# A nanobody against L-dopachrome isomerase

Target, L-dopachrome isomerase: MPTLTINTNLPASSIPNDFLKTTANVVAASLGKPLSYVVVHISPGQLMSFGATDEPCAIANLYSIGCLSPKENKKHSAALFEHIEKVLGIKGNRMYINFIDLPATDVGYSGKTFAG

Starting nanobody, numbered sequentially like the target: QVQLVESGGGSVQPGESLRLSCQASGRGFSKFDMAWYRQAPGKQRELVARIDWAGATTYGDSAWGRFTISRDNTRNTVYLQMTSLNVEDTAVYYCNGESGVFDRSSRSKTYWGRGTQVTVSS

This is the structural model for those sequences.
Amino acid sequence: MPTLTINTNLPASSIPNDFLKTTANVVAASLGKPLSYVVVHISPGQLMSFGATDEPCAIANLYSIGCLSPKENKKHSAALFEHIEKVLGIKGNRMYINFIDLPATDVGYSGKTFAG
Amino acid sequence: QVQLVESGGGSVQPGESLRLSCQASGRGFSKFDMAWYRQAPGKQRELVARIDWAGATTYGDSAWGRFTISRDNTRNTVYLQMTSLNVEDTAVYYCNGESGVFDRSSRSKTYWGRGTQVTVSS
């Protein structure tokens, strides 16, 4: 269902203990999807650059079954960039978020797909 | 657009069993996550049991081992089988449904029934 993945060169020690929970709440609220179906995964300590520098940076992917129209994505971007800068200190010009719309047929859950 | 109607409540003695039903009207029942909540006088509403669209179940602490949630998607109905009832189970029991997991264009929506009274007394 909604899945946010983040890769960052920040060390694991820089990730707040409550990051996964607070970030899941932002994702659920922005998409209008139930919190119980939200997955947040962060991979710290990654070998990365942005603009050929190794200062703090990230790449994120937000997967969802719908709720990723062009207008909605502007709202998701604003909410997620604000949250990530506040809690991780990564500047908005040092990160990309890719919005990836998936058909219900392409997401497995509990031995089924969301299409049945 | 979805209406939930509970039935099966009533008065029973401690140790007896009771089966609650919740009938959903409207489309898409098979894609809803369904649950039973209860509220005793002076207490907050609490989760009793949940069954998601895929059939996975979760039970609240007070219900574990004694209550069973199930669903019949052909009848648009969710059930709560309650056994070994005691006086602390006295409450109004509410059916709950949550949509929007599959909805591509709208936010998730939550639906509540009006509740059905369960009274356990000797």
């Amino acid at each position: 269902m909604p899945t946010l993945t983040i890769n960052t060169n920040l060390p694991a020690s820089s990730i707040p203990n409550d990051f996964l929970k607070t970030t899941a709440n932002v994702v659920a609220a922005s998409l209008g999807k139930p919190l119980s179906y939200v997955v947040v995964h962060i991979s710290p300590g990654q070998l990365m650059s942005f603009g050929a520098t190794d200062e703090p940076c990230a790449i994120a992917n937000l997967y969802s079954i719908g709720c990723l129209s062009p207008k909605e994505n502007k709202k998701h971007s604003a909410a997620l960039f604000e949250h990530i800068e506040k809690v991780l200190g990564i500047k908005g010009n040092r990160m990309y978020i890719n919005f990836i719309d998936l058909p219900a047929t392409d997401v497995g859950y509990s031995g089924k797909t969301f299409a049945g | 657009q979805v209406q939930l109607v509970e039935s099966g409540g009533g008065s029973v003695q401690p140790g007896e069993s009771l089966r609650l039903s919740c009938q959903a009207s409207g489309r898409g029942f098979s894609k809803f996550d369904m649950a039973w909540y209860r509220q005793a006088p002076g207490k907050q509403r609490e989760l009793v049991a949940r069954i998601d669209w895929a059939g996975a179940t979760t039970y609240g602490d007070s219900a574990w081992g004694r209550f069973t949630i199930s669903r019949d998607n052909t009848r648009n109905t969710v059930y709560l089988q309650m056994t070994s009832l005691n006086v602390e189970d006295t409450a109004v029991y509410y059916c709950n449904g949550e949509s929007g997991v599959f909805d591509r264009s709208s936010r998730s929506k939550t639906y509540w029934g009006r509740g059905t009274q369960v009274t356990v007394s000797s």

All structures and effects here are computed: each effect reflects how a structure prediction model scored the interface, and no experiment has confirmed any of them.

1. Trial 1 made two swaps in the CDR3 loop of the starting design, the first incumbent: S106F and S108Q. Together they were predicted to leave binding about level, so the incumbent stayed. S106 had only grazed the target's G32 and C67, and F106 found no lasting partner. S108 had paired backbone to backbone with G32 and rested against P34; Q108 kept only the P34 contact. The binder's E98 also came away from P34. The contacts do not show why these losses cost so little.

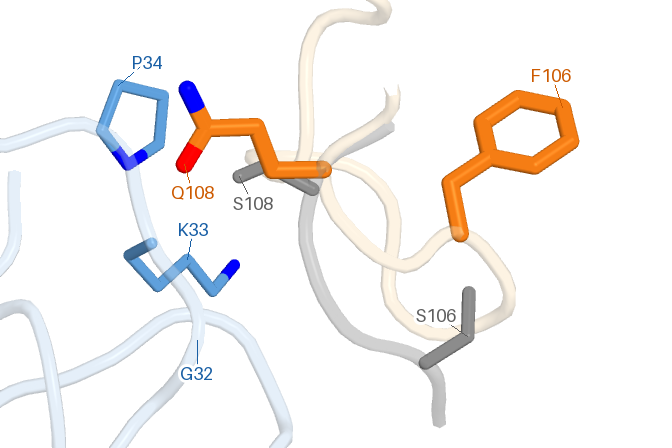
Close-up of S106F and S108Q near target residues G32, K33 and P34, with old side chains gray, new ones orange and the target blue. These views use one predicted model apiece and draw its polar contacts as dashes; a bond that most other predictions lack is treated as absent in the text.

2. Trial 2 combined A54K in CDR2 with S106A and R107K in CDR3. The set was predicted to weaken binding severely, and the incumbent was kept. A54 had sat against the target's Y109, while R107 had hydrogen-bonded through its side chain to the backbone of A29 and covered G32. The model gave no trustworthy placement for the altered binder, so its new contacts cannot be read. One possible factor is K54, which brought a positive charge to a loop that already lay near the target's K112.

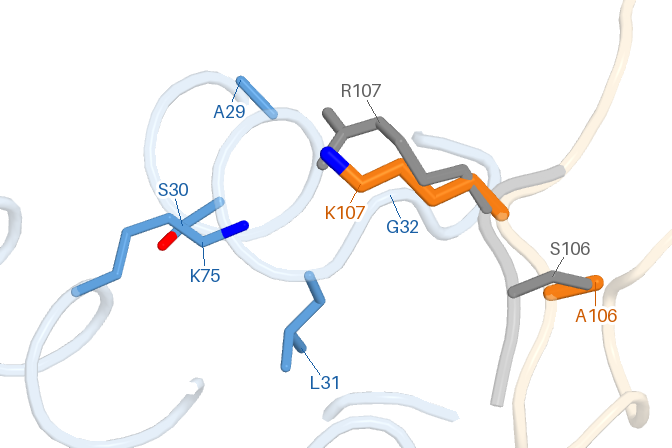
Close-up of S106A and R107K near target residues A29, S30, L31, G32 and K75.

3. Trial 3 tested A54S, V101L and R107K. Predicted binding was essentially unchanged, and the incumbent remained. S54 gave up Y109 but hydrogen-bonded to the target's S110 and, through its own backbone, to K112. L101 kept all of V101's contacts: a backbone hydrogen bond to K33 and packing against P34, Y37 and F114. K107 still covered G32 but lost the bond to A29's backbone and lay close to K75, a like charge. Perhaps the gains at 54 offset the losses at 107.

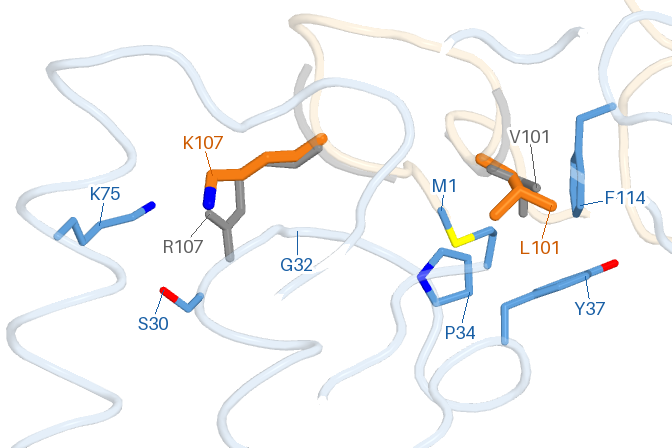
Close-up of V101L and R107K near target residues M1, S30, G32, P34, Y37, K75 and F114.

4. Trial 4 paired A54L with R107D. This was predicted to weaken binding by a wide margin, and the incumbent stood. A54 had touched Y109, and R107 had held the backbone of A29 and covered G32. No reliable pose emerged for the variant. D107 was shorter and reversed the charge, so it probably could not replace R107's contacts, though the share owed to L54 is unknown.

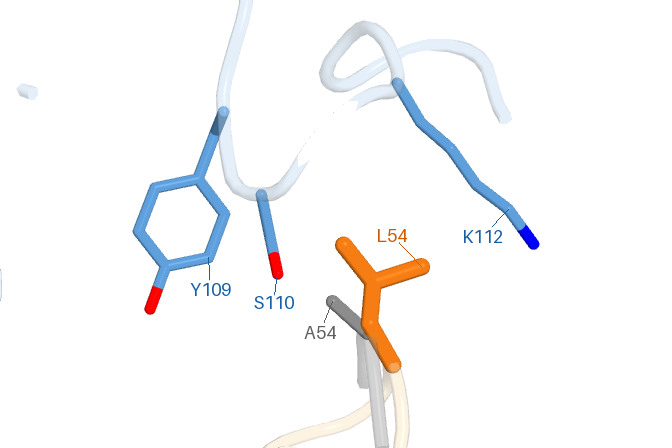
Close-up of A54L near target residues Y109, S110 and K112.

5. Trial 5 joined D52E in CDR2 to F102W in CDR3. The pair was predicted to strengthen binding, and it became the new incumbent. D52 had hydrogen-bonded to the target's Y109; E52 kept that bond and also lay against the ring. F102 had packed against F114, and W102 reached I65 as well. Both side chains kept their chemical character while growing larger, which may be why they covered more of the target. The trial does not show which swap mattered more.

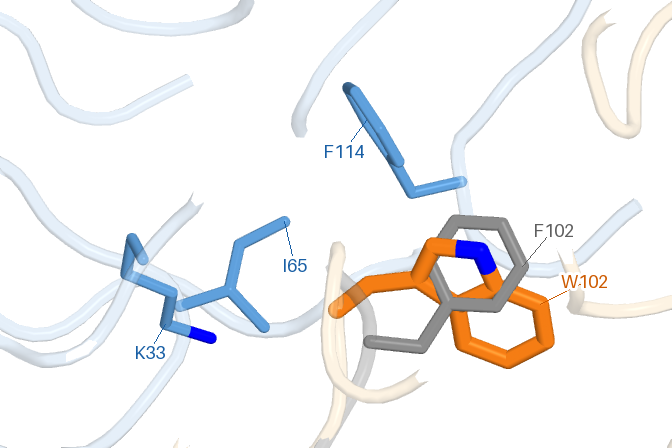
Close-up of F102W near target residues K33, I65 and F114.

6. Trial 6 put E52I and R104L into the new incumbent. A large loss of binding was predicted, and neither swap was carried forward. E52 had bonded to Y109. R104, in CDR3, had formed a salt bridge with the target's D101, bonded through its side chain to the backbone of L102, paired backbone to backbone with C67 and rested on G66. The new pose was too uncertain to interpret. Since leucine has no charge, L104 could not have kept the salt bridge, a likely part of the cost.

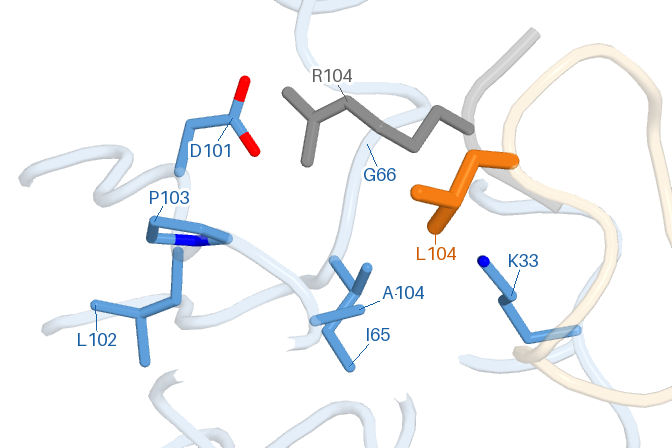
Close-up of R104L near target residues K33, I65, G66, D101, L102, P103 and A104.

7. Trial 7 changed W53 in CDR2 and S108 in CDR3, both to tyrosine: W53Y and S108Y. The combination was predicted to weaken binding heavily, leaving the incumbent in place. W53 had hydrogen-bonded to the target's Y37 and spread over Y109 and F114; S108 had paired with G32's backbone and touched P34. The model did not settle on a dependable arrangement. Y53 was aromatic but smaller, and may have covered less of this surface; bulk at 108 could equally have contributed.

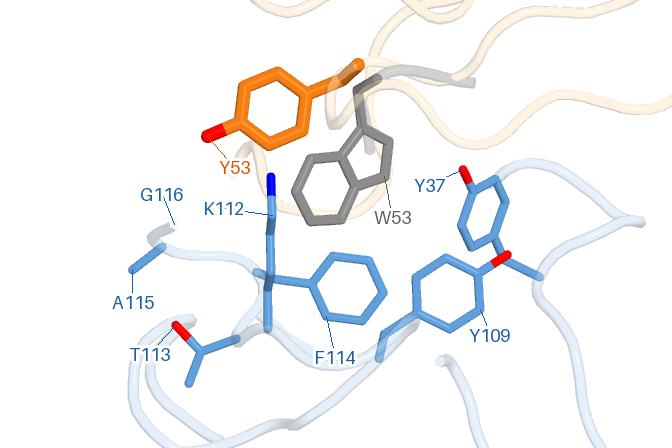
Close-up of W53Y near target residues Y37, Y109, K112, T113, F114, A115 and G116.

8. Trial 8 brought together D33S in CDR1 with V101I and S106I in CDR3. Predicted binding fell sharply, and the incumbent held. D33 had hydrogen-bonded to Y37 and lain against it, V101 had packed against P34, Y37 and F114, and S106 had only brushed C67. With no credible pose for the variant, the contacts cannot assign blame. The loss of D33's negative charge is one candidate.

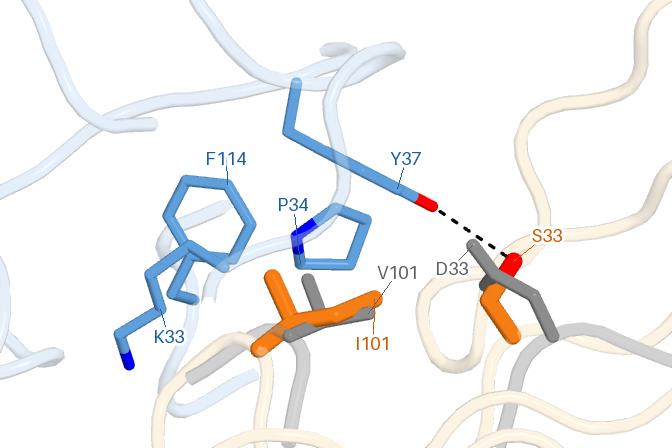
Close-up of D33S and V101I near target residues K33, P34, Y37 and F114.

9. Trial 9 introduced A54I, V101I and W102F, the last restoring the starting residue. Together they were predicted to strengthen binding, and all were carried into a new incumbent. A54 had only skimmed S110 and K112; I54 packed against both and against Y109. I101 narrowed its packing to Y37, F102 still covered I65 and F114, and W53 lost Y109. The larger nonpolar side chain at 54 may have supplied the gain, but no swap was tested alone.

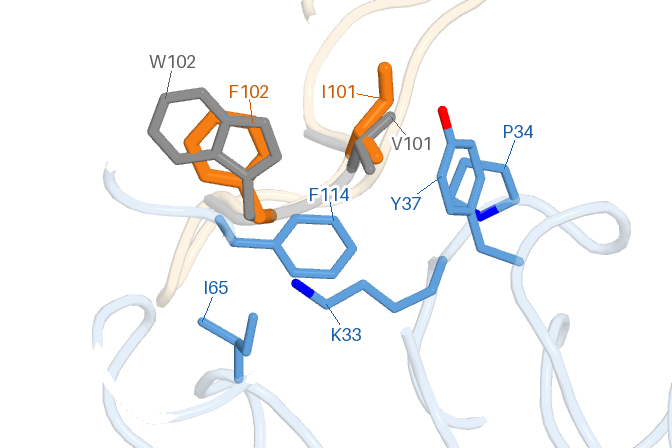
Close-up of V101I and W102F near target residues K33, P34, Y37, I65 and F114.

10. Trial 10 tried D103N and R107P, both in CDR3. The pair was predicted to weaken binding, and the incumbent was retained. N103 preserved D103's backbone hydrogen bond to K33. P107, however, lost R107's bond to the backbone of A29 and only grazed G32, as expected of a side chain with no polar group. Elsewhere, W53 gained a bond to Y37 and I101 reached F114, while I54 lost Y109 and F102 lost I65.

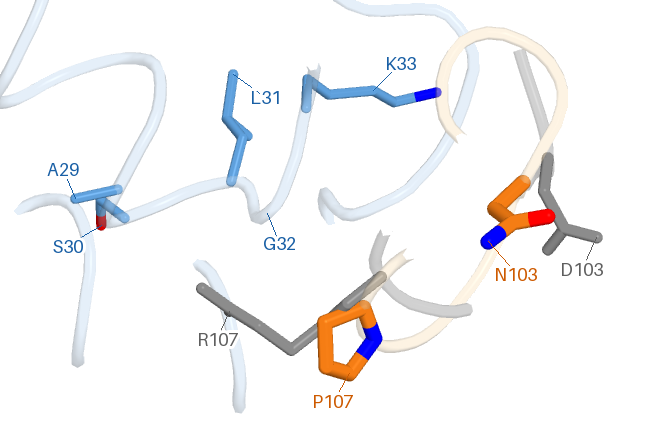
Close-up of D103N and R107P near target residues A29, S30, L31, G32 and K33.

11. Trial 11 combined D33N with E52D. It was predicted to weaken binding drastically, so the incumbent was unchanged. D33 had bonded to and packed against Y37, and E52 had done the same with Y109. The variant had no dependable pose. N33 was close in size to D33 but uncharged, which hints that charge matters there; the shorter D52 may also have played a part.

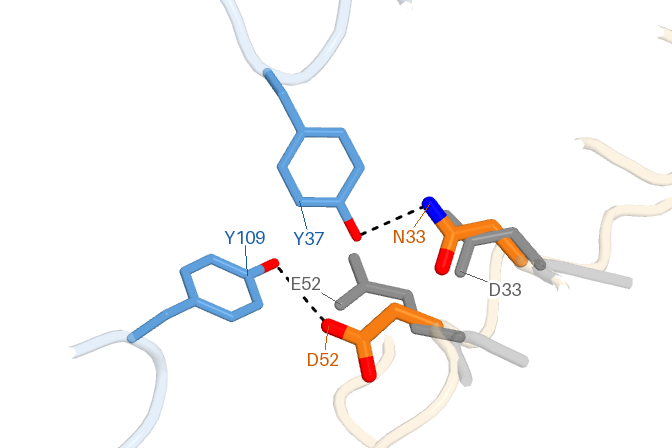
Close-up of D33N and E52D near target residues Y37 and Y109.

12. Trial 12 swapped three charged residues at once: D33Y, D103S and R107Y. A steep drop in binding was predicted, and none was adopted. D33 had engaged Y37, D103 had bonded through its backbone to K33, and R107 had held A29's backbone and covered G32. The modelled complex was too unsure to show what replaced these contacts. Removing so much charge may have hurt, but the trial cannot separate the positions.

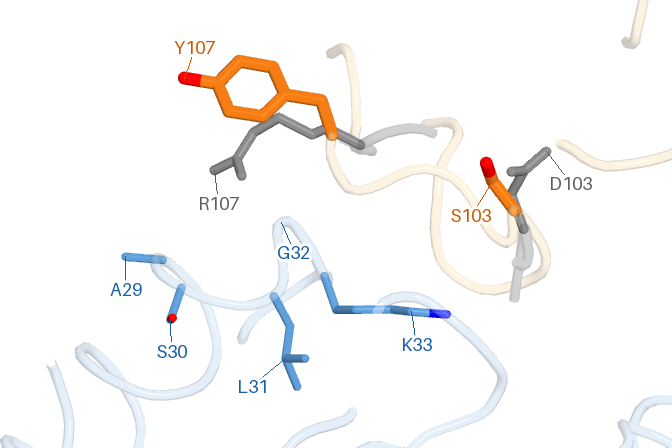
Close-up of D103S and R107Y near target residues A29, S30, L31, G32 and K33.

13. Trial 13 tested E98K and R104F. Binding was predicted to weaken greatly, and the incumbent kept its place. E98 had rested against P34, while R104 had bridged to D101, bonded to the backbones of C67 and L102 and touched G66. Again no firm pose was available. F104 was large but uncharged, so it could not have formed the salt bridge; K98 may have added its own penalty.

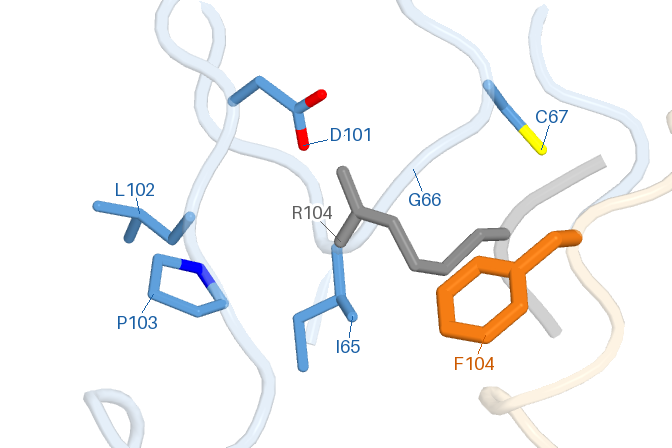
Close-up of R104F near target residues I65, G66, C67, D101, L102 and P103.

14. Trial 14 made the neighboring swaps R104Y and S105R. They were predicted to cause a large loss of binding, and the incumbent survived. Y104 kept the packing against G66 and the backbone pairing with C67, but not the salt bridge to D101 or the side-chain bond to L102's backbone. R105 found no stable partner. R107 gained a bond to the backbone of S30, and D103 lost K33. Loss of the charge pairing with D101 is the likeliest reason.

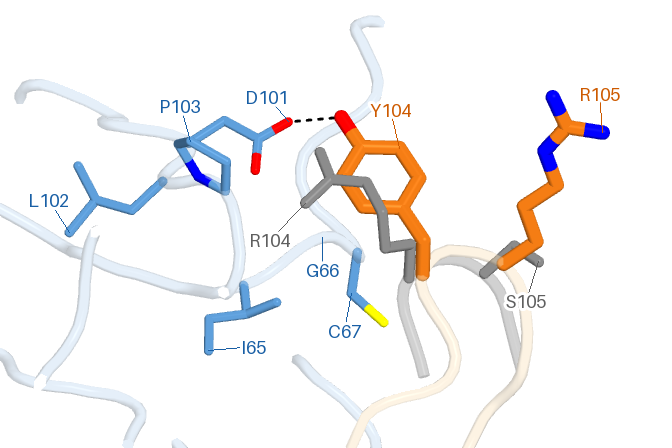
Close-up of R104Y and S105R near target residues I65, G66, C67, D101, L102 and P103.

15. Trial 15 grouped E52D and A56I in CDR2 with S105W in CDR3. The result was a predicted severe weakening, and the incumbent stayed. D52 still hydrogen-bonded to Y109 but no longer packed against it, perhaps because it was shorter. I56 met S110 as lightly as A56 had, W105 had no steady contact, and I54 drew away from S110. These changes look too small to explain so large a drop.

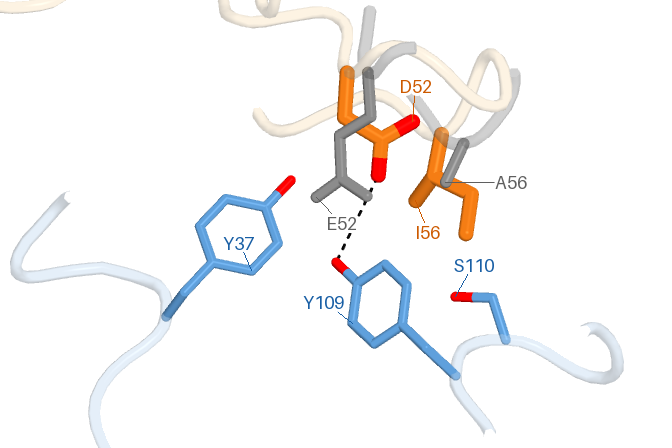
Close-up of E52D and A56I near target residues Y37, Y109 and S110.

16. Trial 16 combined E98M, I101V and R104T in CDR3. It was predicted to weaken binding markedly, and the incumbent was not replaced. M98 still touched P34, and V101 covered P34 as well as Y37. T104 formed a backbone bond to K33 but lost G66, C67, D101 and L102. E52 and W53 gained bonds to Y37; F102 exchanged I65 for A115, and D103 lost K33. The small, uncharged T104 probably accounts for much of the damage.

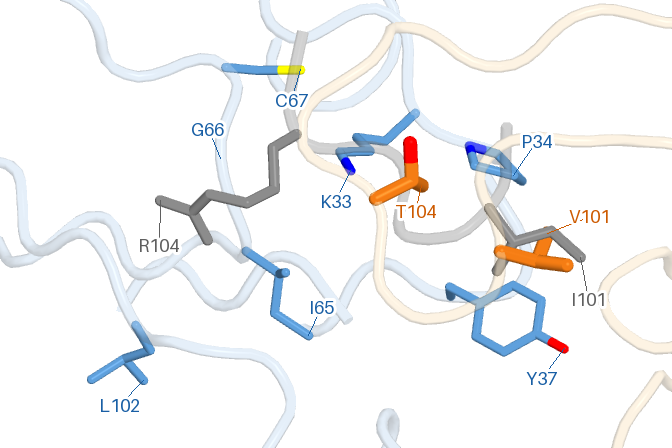
Close-up of I101V and R104T near target residues K33, P34, Y37, I65, G66, C67 and L102.

17. Trial 17 tested I54L, A56V and R107K. Binding was predicted to weaken strongly, and the incumbent remained. L54 kept K112 but lost Y109 and S110, though it was as nonpolar as I54 and similar in size, so shape may matter here. V56 still only brushed S110. K107 covered G32 but lost the bond to A29's backbone and sat near the like-charged K75.

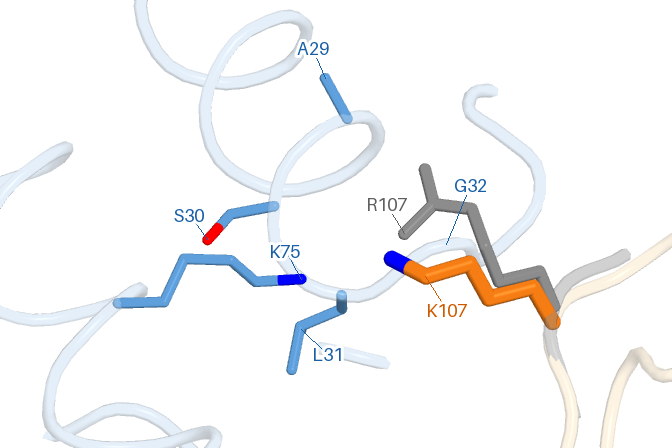
Close-up of R107K near target residues A29, S30, L31, G32 and K75.

18. Trial 18 paired E98V with S106Q in CDR3. The swaps were predicted to strengthen binding, and the incumbent gave way to this version. V98 rested against P34 as E98 had, and Q106 touched C67 as faintly as S106. The listed contacts therefore do not explain the gain. A nonpolar valine may simply suit a proline better than a charged glutamate does.

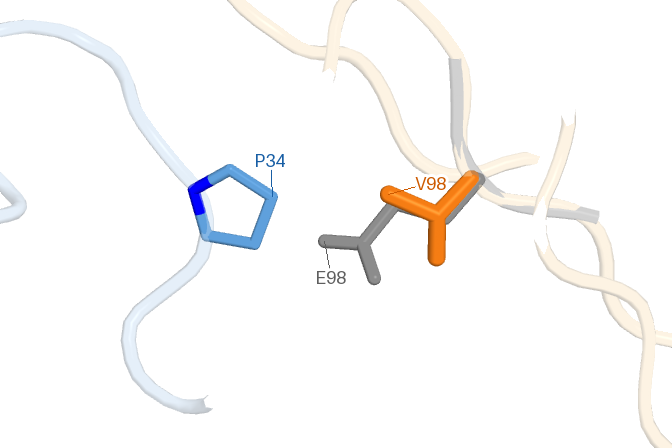
Close-up of E98V near target residue P34.

The design from trial 18 was the overall best, predicted to bind far more strongly than the start. It carries D52E, A54I, E98V, V101I and S106Q, with F102 as it began.

Final design: QVQLVESGGGSVQPGESLRLSCQASGRGFSKFDMAWYRQAPGKQRELVARIEWIGATTYGDSAWGRFTISRDNTRNTVYLQMTSLNVEDTAVYYCNGVSGIFDRSQRSKTYWGRGTQVTVSS

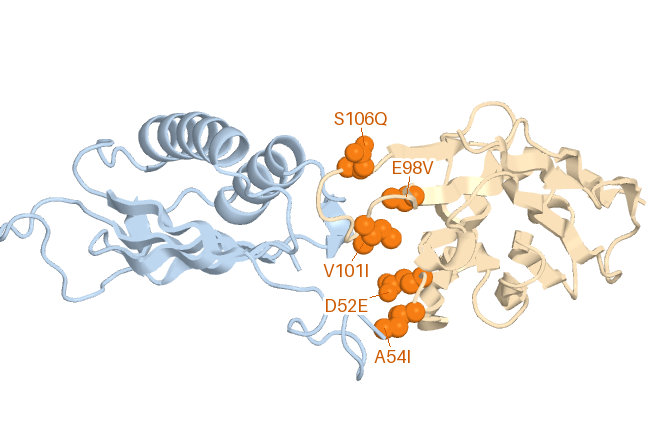
The whole final complex, with the target pale blue, the binder pale orange and the side chains that differ from the start as orange spheres.

For this target, the predictions favor a binder that joins a nonpolar, partly aromatic surface to a few well-placed charges. Position 104 has the most consistent case: arginine meets D101 and the backbone of L102, and leucine, phenylalanine, tyrosine and threonine all came with large losses, though always beside other swaps. Position 33 favors aspartate facing Y37; serine, asparagine and tyrosine all fared badly in company.

At 52, glutamate is favored for both bonding to and covering Y109. At 54, isoleucine looks best against Y109, S110 and K112; serine was tolerated, while lysine and leucine appeared only in failing sets. W53 should probably stay, on the evidence of one combined trial. Position 102 wants a large aromatic side chain for I65 and F114, and 101 a nonpolar one for Y37.

Arginine is the safer choice at 107, for A29's backbone and G32: lysine was neutral once and otherwise sat in losing sets, as did aspartate, proline and tyrosine. Near P34, valine at 98 is favored over glutamate, and lysine is a risk. A small residue at 108 keeps the pairing with G32. Above all, the predictions advise against giving up the charges at 33 and 104, and against judging any swap by its contacts alone.